# Editing an antibody against a Leifsonia monooxygenase

The target is an antibiotic biosynthesis monooxygenase from Leifsonia sp. LS1, or possibly one domain of it. The site of interest spans helices, strand residues and a loop, mixing hydrophobic side chains with polar and charged ones.

Target sequence: MTMSTTLIATFTARAGEGATVARLIATYADVVRSEPGNERFEPFTDAEDDHRFVVVESYRDDDAFAAHLEARANADFNTELLHHIVEPASVLQFLHPAGA

The binder is an antibody Fv, made of heavy-chain and light-chain variable domains.

Starting design: VH: EVQLQESGPSLVKPSQTLSLTCSVTGDSITSHENSWIRKFPGNKLEYMGYIDEDGDTFYHPSLKSRISITRDTSKNQYYLQLNSVTTEDTATYYCASLKQGVWGAGTTVTVSS VL: DIVLTQSPATLSVTPGDSVSLSCRASQSVQVYLHWYQQKSHESPRLLIKYAFFRISGIPSRFSGSGSGTDFTLSINSVETEDFGMYFCQQTLLHPQTFGGGTKLEIK

This is the structural model for those sequences.
């Protein structure tokens, strides 16, 4: 029995860098969606603050998520992202289905 | 099965260059990122740097002015050079393929006059 | 640099005890936290990667938990082969850093 790994990632673009972060995450999203074990990678901004990003992610199982963490594209994206966000790193929150 | 083994001098004088070799068997050094780590007396570990699959390097900022990591793909070896050593460089030096979780046995280097 | 603070520095136990080792990061490392065991005269051995993924071949009595800044390595029913040093390592930000270690020793 496999259990999907579901999480949200949040981060806030530095002042004036909203468009830059949006471009970085959009390009990266195409790469993540091509991973065999990725089920969902959907970037959003807060409806009232286009500098505040929320990414909804899902992976087939924990091994698929570990493979995502080990990918070179993930490391490259995170290294670049850190130059443009307020947080020291994106903030992760792992989720379970409500009603499980 | 990948194995790593460090070799080089056990004693180096201050101001000299420390040179170590990591010999890798069981896989090509061009298939993985290859690192150097050292453990000081008192069990403090320091990540020193790497050479990746493409031959590109990263060095710890505190060492960047005196460290060099190179490789010879025909010998399946990679190397550490640390210039201008002091007694504070006395440590056990490990080579490692960290993504595979494989470390060499370590070689103890004492810097002493 | 991200500082990893391990506690306690030394943990004295009897085989059969269950123990928890702490690693705290000075800022969030998400799940990029790994645990190693190092016995006397041996190289470090990777036990857990990414906070809670146990490496193949590592006994199930070892488990990891945590994310962000607070991480725990748990050993259920310590065996005589488990005594030695345990280190945490973060790989989220360069330079990668290690904790100061916890020595697990026989009481």
């Amino acid at each position: 029995m496999t259990m999907s790994t579901t999480l949200i990632a949040t981060f806030t673009a530095r002042a004036g860098e909203g468009a830059t972060v949006a471009r970085l995450i959009a390009t990266y999203a195409d790469v993540v969606r091509s991973e065999p074990g990725n089920e969902r990678f959907e970037p959003f901004t807060d409806a009232e603050d286009d500098h505040r990003f929320v990414v909804v992610e899902s992976y087939r199982d924990d091994d698929a998520f570990a493979a995502h963490l080990e990918a070179r594209a993930n490391a490259d994206f995170n290294t670049e992202l850190l130059h443009h966000i307020v947080e020291p790193a994106s903030v992760l929150q792992f989720l379970h289905p409500a009603g499980a | 099965e990948v194995q790593l083994q460090e070799s080089g001098p056990s004693l180096v004088k201050p101001s000299q260059t420390l040179s170590l070799t990591c010999s890798v068997t069981g896989d090509s050094i061009t298939s993985h990122e290859n690192s150097w780590i050292r453990k000081f007396p008192g069990n403090k570990l320091e990540y020193m740097g790497y050479i990746d699959e493409d031959g590109d390097t990263f060095y710890h900022p505190s060492l960047k002015s005196r460290i060099s990591i190179t490789r010879d793909t025909s010998k399946n070896q990679y190397y550490l050079q640390l210039n201008s050593v002091t007694t504070e460089d006395t440590a056990t030096y490990y080579c490692a393929s960290l993504k595979q979780g494989v470390w060499g046995a370590g070689t103890t280097v004492t810097v002493s006059s | 640099d991200i500082v990893l603070t391990q506690s306690p520095a030394t943990l004295s136990v009897t085989p059969g005890d269950s123990v928890s080792l702490s690693c705290r990061a000075s800022q969030s490392v998400q799940v990029y936290l790994h645990w190693y065991q190092q016995k006397s005269h041996e190289s470090p051995r990777l036990l857990i990667k990414y906070a809670f993924f146990r490496i193949s071949g590592i006994p199930s009595r070892f488990s990891g938990s945590g994310s962000g800044t607070d991480f725990t390595l748990s050993i259920n029913s310590v065996e005589t082969e488990d005594f030695g040093m345990y280190f945490c390592q973060q790989t989220l930000l360069h330079p990668q850093t290690f904790g100061g270690g916890t020595k697990l020793e026989i009481k």

All structures here are computed, and every gain, loss or lack of change is likewise an estimate, not a measurement. Residues are numbered sequentially along each chain, not by an antibody convention. Each variant is built on and compared with the best design so far, called the reference.

## 1. Light-chain Tyr32 and Tyr50

With glutamate in place of light-chain Tyr32 and serine in place of light-chain Tyr50, predicted affinity falls. In the reference, both rings rest on target Leu69, while Tyr32 hydrogen-bonds to target Asn74 and Tyr50 meets target Glu70. The variant cannot be placed reliably. Smaller polar side chains probably cover the leucine poorly, though either edit could be responsible.

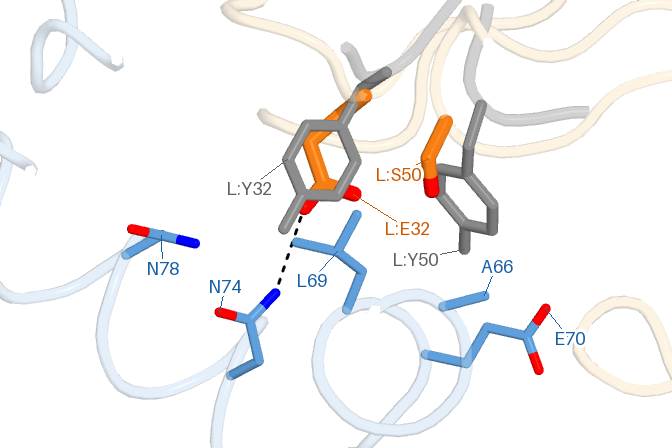
Glutamate in place of light-chain Tyr32 and serine in place of light-chain Tyr50, with old side chains gray, new ones orange and target residues, including Leu69, Glu70 and Asn74, blue. Only one of the repeated predictions is pictured each time, with dashes for its possible hydrogen bonds; the text follows the consensus of the predictions, so the two can differ.

## 2. Light-chain Tyr50

Leucine in place of light-chain Tyr50 leaves predicted affinity about the same, and the reference stands. Leucine may supply enough hydrophobic surface to stand in for the ring against target Leu69 and Glu70, but its position is too uncertain to tell.

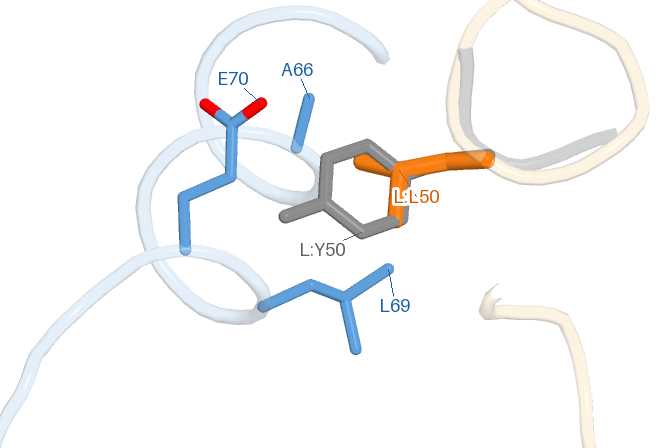
Leucine in place of light-chain Tyr50, with target Ala66, Leu69 and Glu70.

## 3. Heavy-chain Lys99 and light-chain Leu92

Arginine in place of heavy-chain Lys99, together with phenylalanine in place of light-chain Leu92, is expected to enhance affinity. This variant becomes the reference.

Arginine only grazes target Glu70, as lysine does. The old leucine just brushes target Ala89, whereas phenylalanine settles against both Ala89 and target Leu82. Light-chain Val31 also gains contact with the target's own Leu92. The larger ring's reach into a hydrophobic patch is a plausible explanation, but neither edit is tested alone.

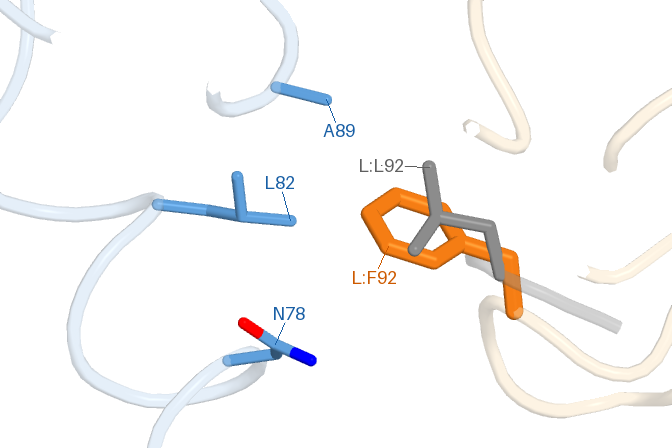
Phenylalanine in place of light-chain Leu92, with target Asn78, Leu82 and Ala89.

## 4. Light-chain Val31

With glutamate in place of light-chain Val31, the antibody is predicted to bind far more weakly. Valine nestles among target Leu69, Leu92 and Phe94, all hydrophobic. The variant has no dependable binding geometry, but the likely problem is the cost of drawing a charged group out of water into that patch. Valine stays.

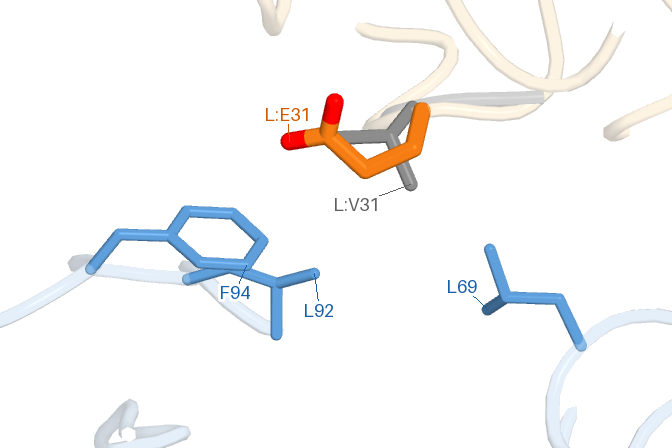
Glutamate in place of light-chain Val31, with target Leu69, Leu92 and Phe94.

## 5. Light-chain Gln30

Histidine in place of light-chain Gln30 is expected to reduce affinity and is not kept. Glutamine lies against target Ala89 and Leu92 and hydrogen-bonds to target Ser90, including its backbone. Histidine merely skims target Val91, perhaps because its rigid ring cannot reproduce the flexible amide's bonds.

The antibody also shifts. Light-chain Phe53 reaches target Phe94, but light-chain Phe92 leaves target Leu82, and heavy-chain Asp52 and Asp54 lose their salt bridges to target Arg72.

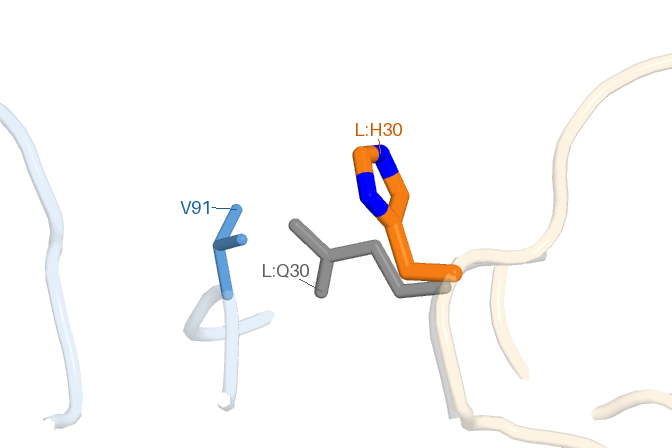
Histidine in place of light-chain Gln30 near target Val91, with the old binder laid onto the new pose.

## 6. Light-chain Tyr32 and Phe92

With isoleucine in place of both light-chain Tyr32 and Phe92, predicted affinity falls sharply, so both edits are dropped. They remove one ring from target Leu69 and Asn74 and another from target Leu82 and Ala89, and no trustworthy arrangement emerges. Isoleucine is also hydrophobic, so shape or reach probably matters in at least one spot.

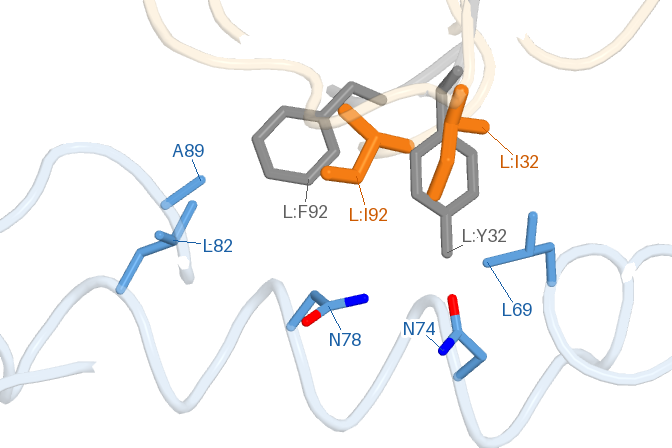
Isoleucine in place of light-chain Tyr32 and Phe92, with target Leu69, Asn74, Leu82 and Ala89.

## 7. Heavy-chain Asp54

Glutamine in place of heavy-chain Asp54 makes little difference to predicted affinity, and aspartate stays. Its salt bridge to target Arg72 disappears with no lasting contact to replace it. That bridge apparently contributes little, as is common for charge pairs exposed to water.

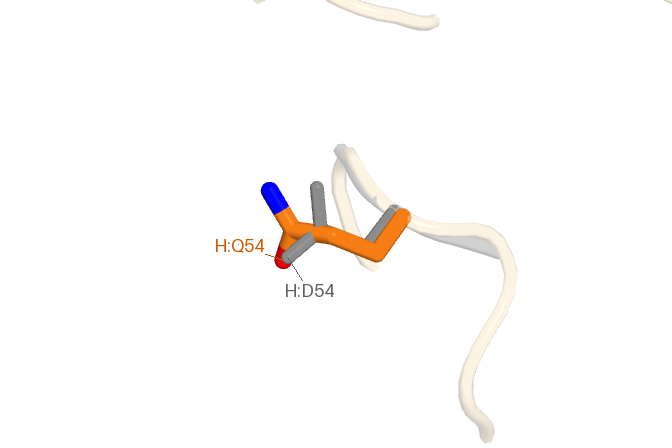
Glutamine in place of heavy-chain Asp54, with the old binder laid onto the new pose and no target residue close enough to draw.

## 8. Light-chain Tyr32

With histidine in place of light-chain Tyr32, the modelled interface improves, giving a new reference. Histidine keeps the contact with target Leu69 but gives up the hydrogen bond to target Asn74. Elsewhere, light-chain Phe92 gains target Asn78, and heavy-chain Asp54 loses its bridge to target Arg72. The smaller ring may let Phe92 settle more snugly, outweighing the lost polar contacts.

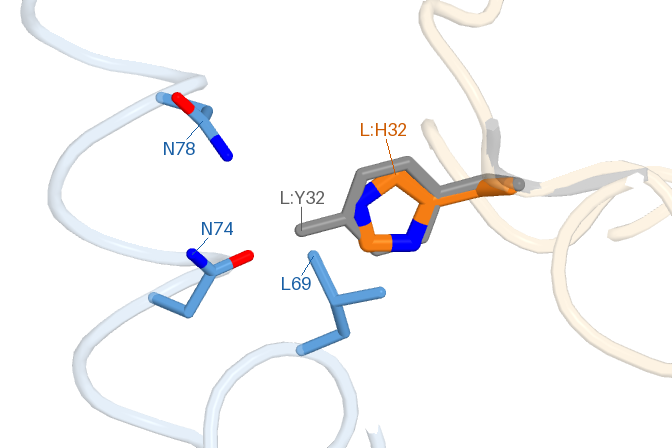
Histidine in place of light-chain Tyr32, with target Leu69, Asn74 and Asn78.

## 9. Heavy-chain Arg99 and light-chain Tyr50

A variant with asparagine in place of heavy-chain Arg99 and glutamine in place of light-chain Tyr50 is predicted to bind much more weakly. In the current reference, arginine leans on target Glu70, while asparagine finds no stable partner. Tyrosine covers target Ala66, Leu69 and Glu70, while glutamine retains only Leu69. Both edits uncover the same helix, which may explain the loss, and neither is kept.

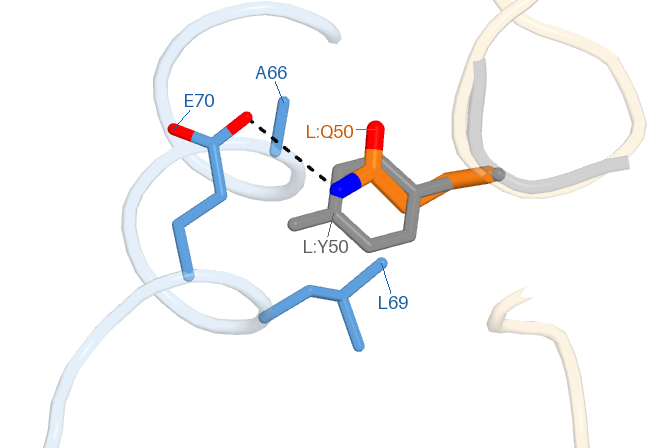
Glutamine in place of light-chain Tyr50, with target Ala66, Leu69 and Glu70.

## 10. Light-chain Phe53 and Phe92

Given tyrosine in place of light-chain Phe53 and proline in place of light-chain Phe92, the modelled interface deteriorates greatly. The reference, which stands, sets Phe53 against target Asp62 and Phe65, and Phe92 against target Asn78, Leu82 and Ala89. The variant's placement is uncertain. Proline removes a ring's broad surface and may distort its loop, but tyrosine's added hydroxyl could also contribute.

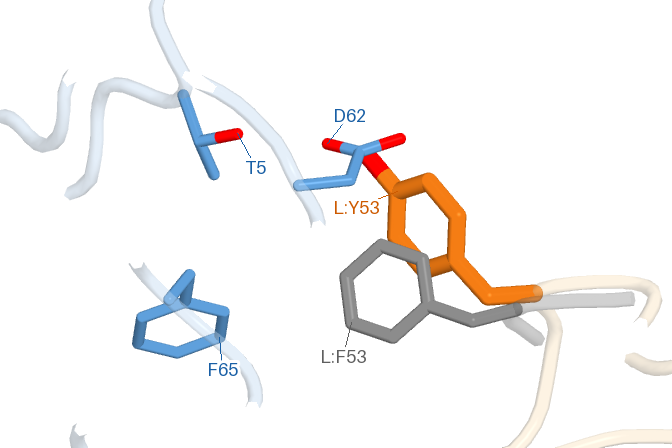
Tyrosine in place of light-chain Phe53, laid onto the earlier design's pose, with target Thr5, Asp62 and Phe65.

## 11. Light-chain Tyr50 and Leu93

Threonine in place of light-chain Tyr50, plus asparagine in place of light-chain Leu93, is expected to reduce affinity substantially, and the pair is discarded. The tyrosine spans target Ala66, Leu69 and Glu70, and the leucine touches target Leu82. The new contacts cannot be assigned, but lost hydrophobic surface at either spot is a reasonable suspect.

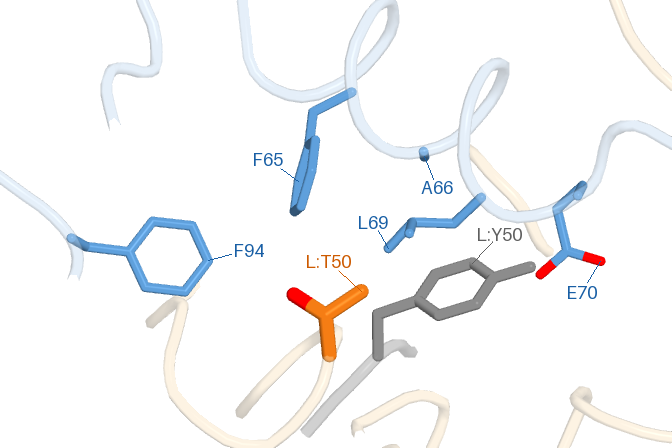
Threonine in place of light-chain Tyr50, with target residues including Ala66, Leu69 and Glu70.

## 12. Light-chain Phe53 and Phe92

With methionine in place of light-chain Phe53 and aspartate in place of light-chain Phe92, predicted affinity falls steeply, and the reference holds. No convincing complex shows whether methionine still reaches target Asp62 and Phe65. Aspartate would put a short, charged group where a ring meets target Leu82 and Ala89, a likely mismatch, although its effect is not isolated.

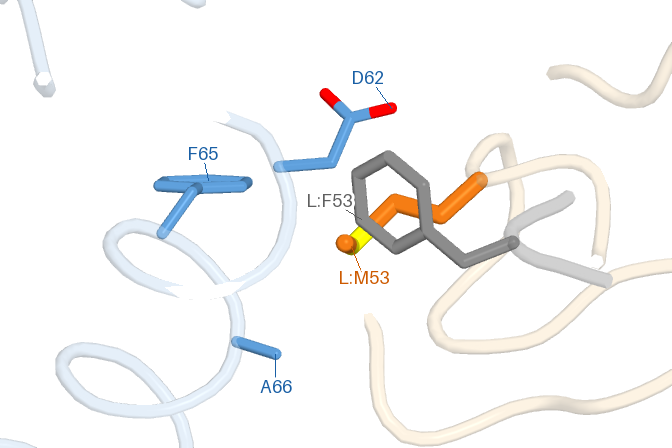
Methionine in place of light-chain Phe53, with target Asp62, Phe65 and Ala66.

## 13. Light-chain Tyr50 and Phe52

Phenylalanine in place of light-chain Tyr50 and leucine in place of light-chain Phe52 leave predicted affinity essentially level and are not adopted. The new ring still covers target Ala66, Leu69 and Glu70, and leucine preserves the contact with target Phe94. Tyrosine's hydroxyl therefore seems dispensable.

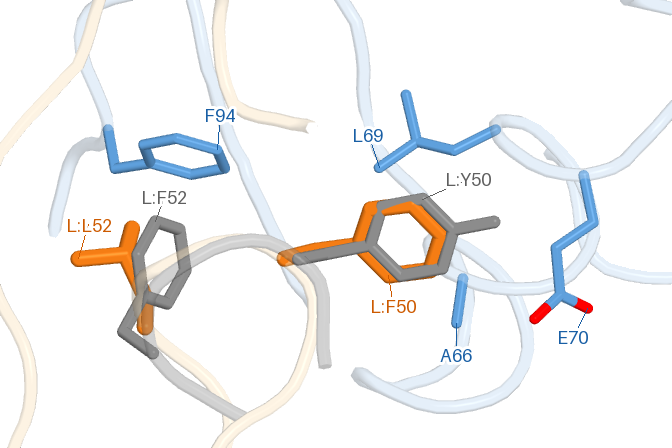
Phenylalanine in place of light-chain Tyr50 and leucine in place of light-chain Phe52, with target Ala66, Leu69, Glu70 and Phe94.

## 14. Light-chain His94

Leucine in place of light-chain His94 is expected to have little effect on affinity. Neither side chain consistently touches the target, so the added hydrophobic surface seems to go unused. Histidine remains.

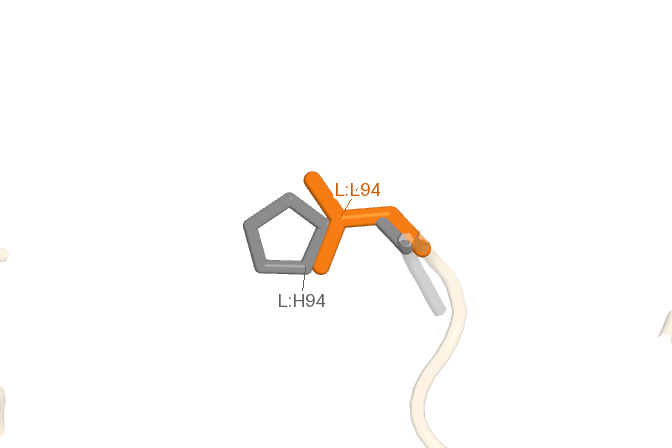
Leucine in place of light-chain His94, with no target residue near enough to draw.

## 15. Light-chain Ser28 and Phe52

Carrying glycine in place of light-chain Ser28 and methionine in place of light-chain Phe52, this variant is predicted to bind more weakly and is set aside. Serine sits against target Pro88, whereas glycine only brushes Pro88 and target Ala89. Methionine keeps the contact with target Phe94. The looser loop contact, or extra flexibility from either edit, could account for the decline.

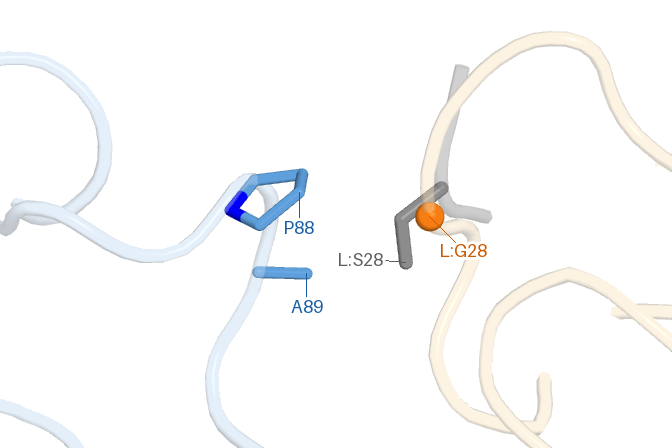
Glycine in place of light-chain Ser28, with target Pro88 and Ala89.

## 16. Heavy-chain Asp52 and light-chain Phe92

With tyrosine in place of heavy-chain Asp52 and leucine in place of light-chain Phe92, the modelled interface deteriorates, leaving the reference unchanged. Tyrosine rests against target Arg72 instead of forming a salt bridge, while heavy-chain Asp54 and Asp56 gain bridges to that arginine. Leucine keeps target Asn78 but loses target Leu82 and Ala89, and light-chain His32 leaves target Leu69. The new charge pairs apparently cannot offset the lost packing.

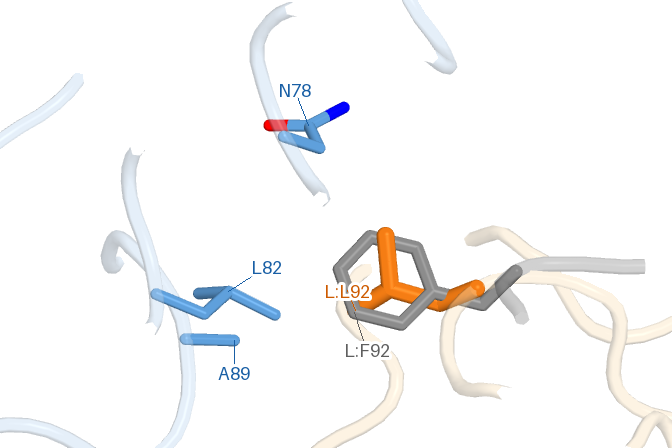
Leucine in place of light-chain Phe92, with target Asn78, Leu82 and Ala89.

## 17. Heavy-chain Asn34

With phenylalanine in place of heavy-chain Asn34, predicted affinity hardly moves. Neither residue makes a persistent target contact, which probably explains why so different a side chain matters so little. Asparagine stays.

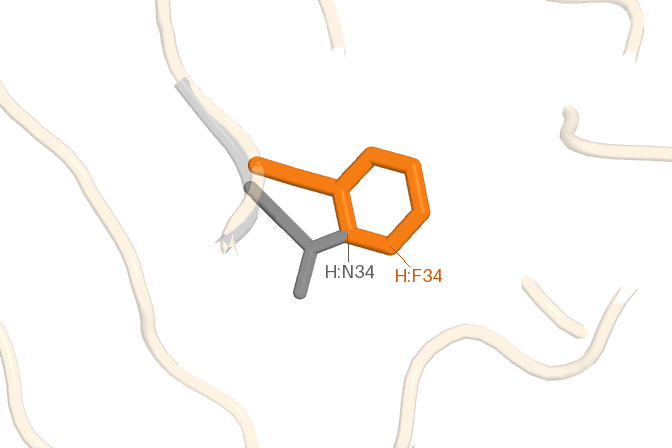
Phenylalanine in place of heavy-chain Asn34, with no target residue close enough to show.

## 18. Light-chain Phe53

With isoleucine in place of light-chain Phe53, the antibody is predicted to bind more tightly and becomes the reference. Isoleucine keeps target Asp62 and trades target Phe65 for Ala66. Light-chain Val31 and Phe52 now meet target Phe65, and Val31 also regains target Phe94. Meanwhile, light-chain Ser28 and Leu93 lose target Pro88 and Leu82, respectively. The compact side chain may let its neighbors close in on the hydrophobic patch.

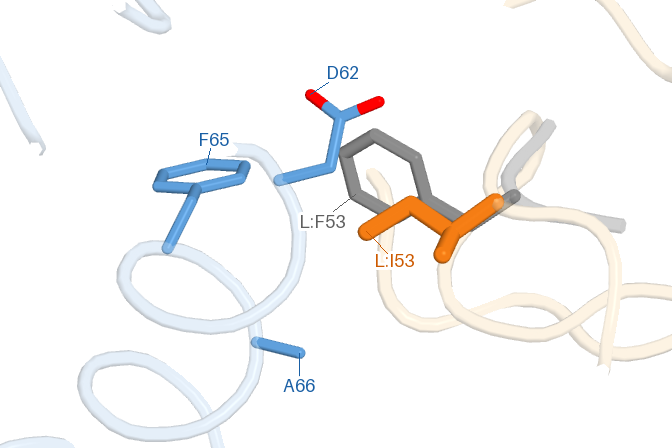
Isoleucine in place of light-chain Phe53, with target Asp62, Phe65 and Ala66.

## The final design

Variant 18 is the best overall. It carries arginine in place of heavy-chain Lys99 and, on the light chain, histidine in place of Tyr32, isoleucine in place of Phe53 and phenylalanine in place of Leu92. It is predicted to bind far more tightly than the starting design, with moderate confidence in the modelled interface.

Final design: VH: EVQLQESGPSLVKPSQTLSLTCSVTGDSITSHENSWIRKFPGNKLEYMGYIDEDGDTFYHPSLKSRISITRDTSKNQYYLQLNSVTTEDTATYYCASLRQGVWGAGTTVTVSS VL: DIVLTQSPATLSVTPGDSVSLSCRASQSVQVHLHWYQQKSHESPRLLIKYAFIRISGIPSRFSGSGSGTDFTLSINSVETEDFGMYFCQQTFLHPQTFGGGTKLEIK

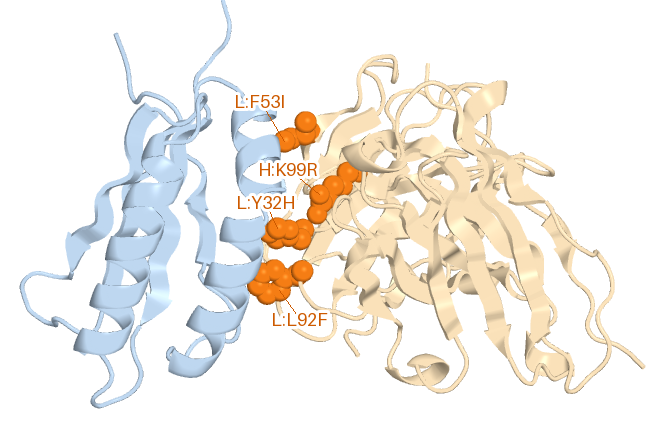
The whole final complex, with the target pale blue, the binder pale orange and side chains that differ from the start as orange spheres.

## What this target wants from a binder

The predictions favor close hydrophobic packing by the light chain over target Phe65, Leu69, Leu92 and Phe94. Light-chain position 31 suits nonpolar valine, position 32 a compact histidine ring, and position 53 branched isoleucine. Light-chain position 50 appears to need hydrophobic bulk: tyrosine, phenylalanine or, with less certain geometry, leucine. Phenylalanine and leucine both seem acceptable at light-chain position 52.

Around that patch, the favored design sets light-chain Phe92 against target Asn78, Leu82 and Ala89, although all evidence for that ring comes from paired edits. It keeps light-chain Gln30 for hydrogen bonds to target Ser90. Light-chain Lys49 forms a salt bridge with target Glu70, whose value is untested.

The predictions argue against glutamate at light-chain position 31 and histidine at 30. Paired edits also caution against smaller polar residues at light-chain position 50 and against losing the ring at 92. Little is expected from preserving the bridge between heavy-chain Asp54 and target Arg72, or from adding hydrophobic side chains that do not reach the target.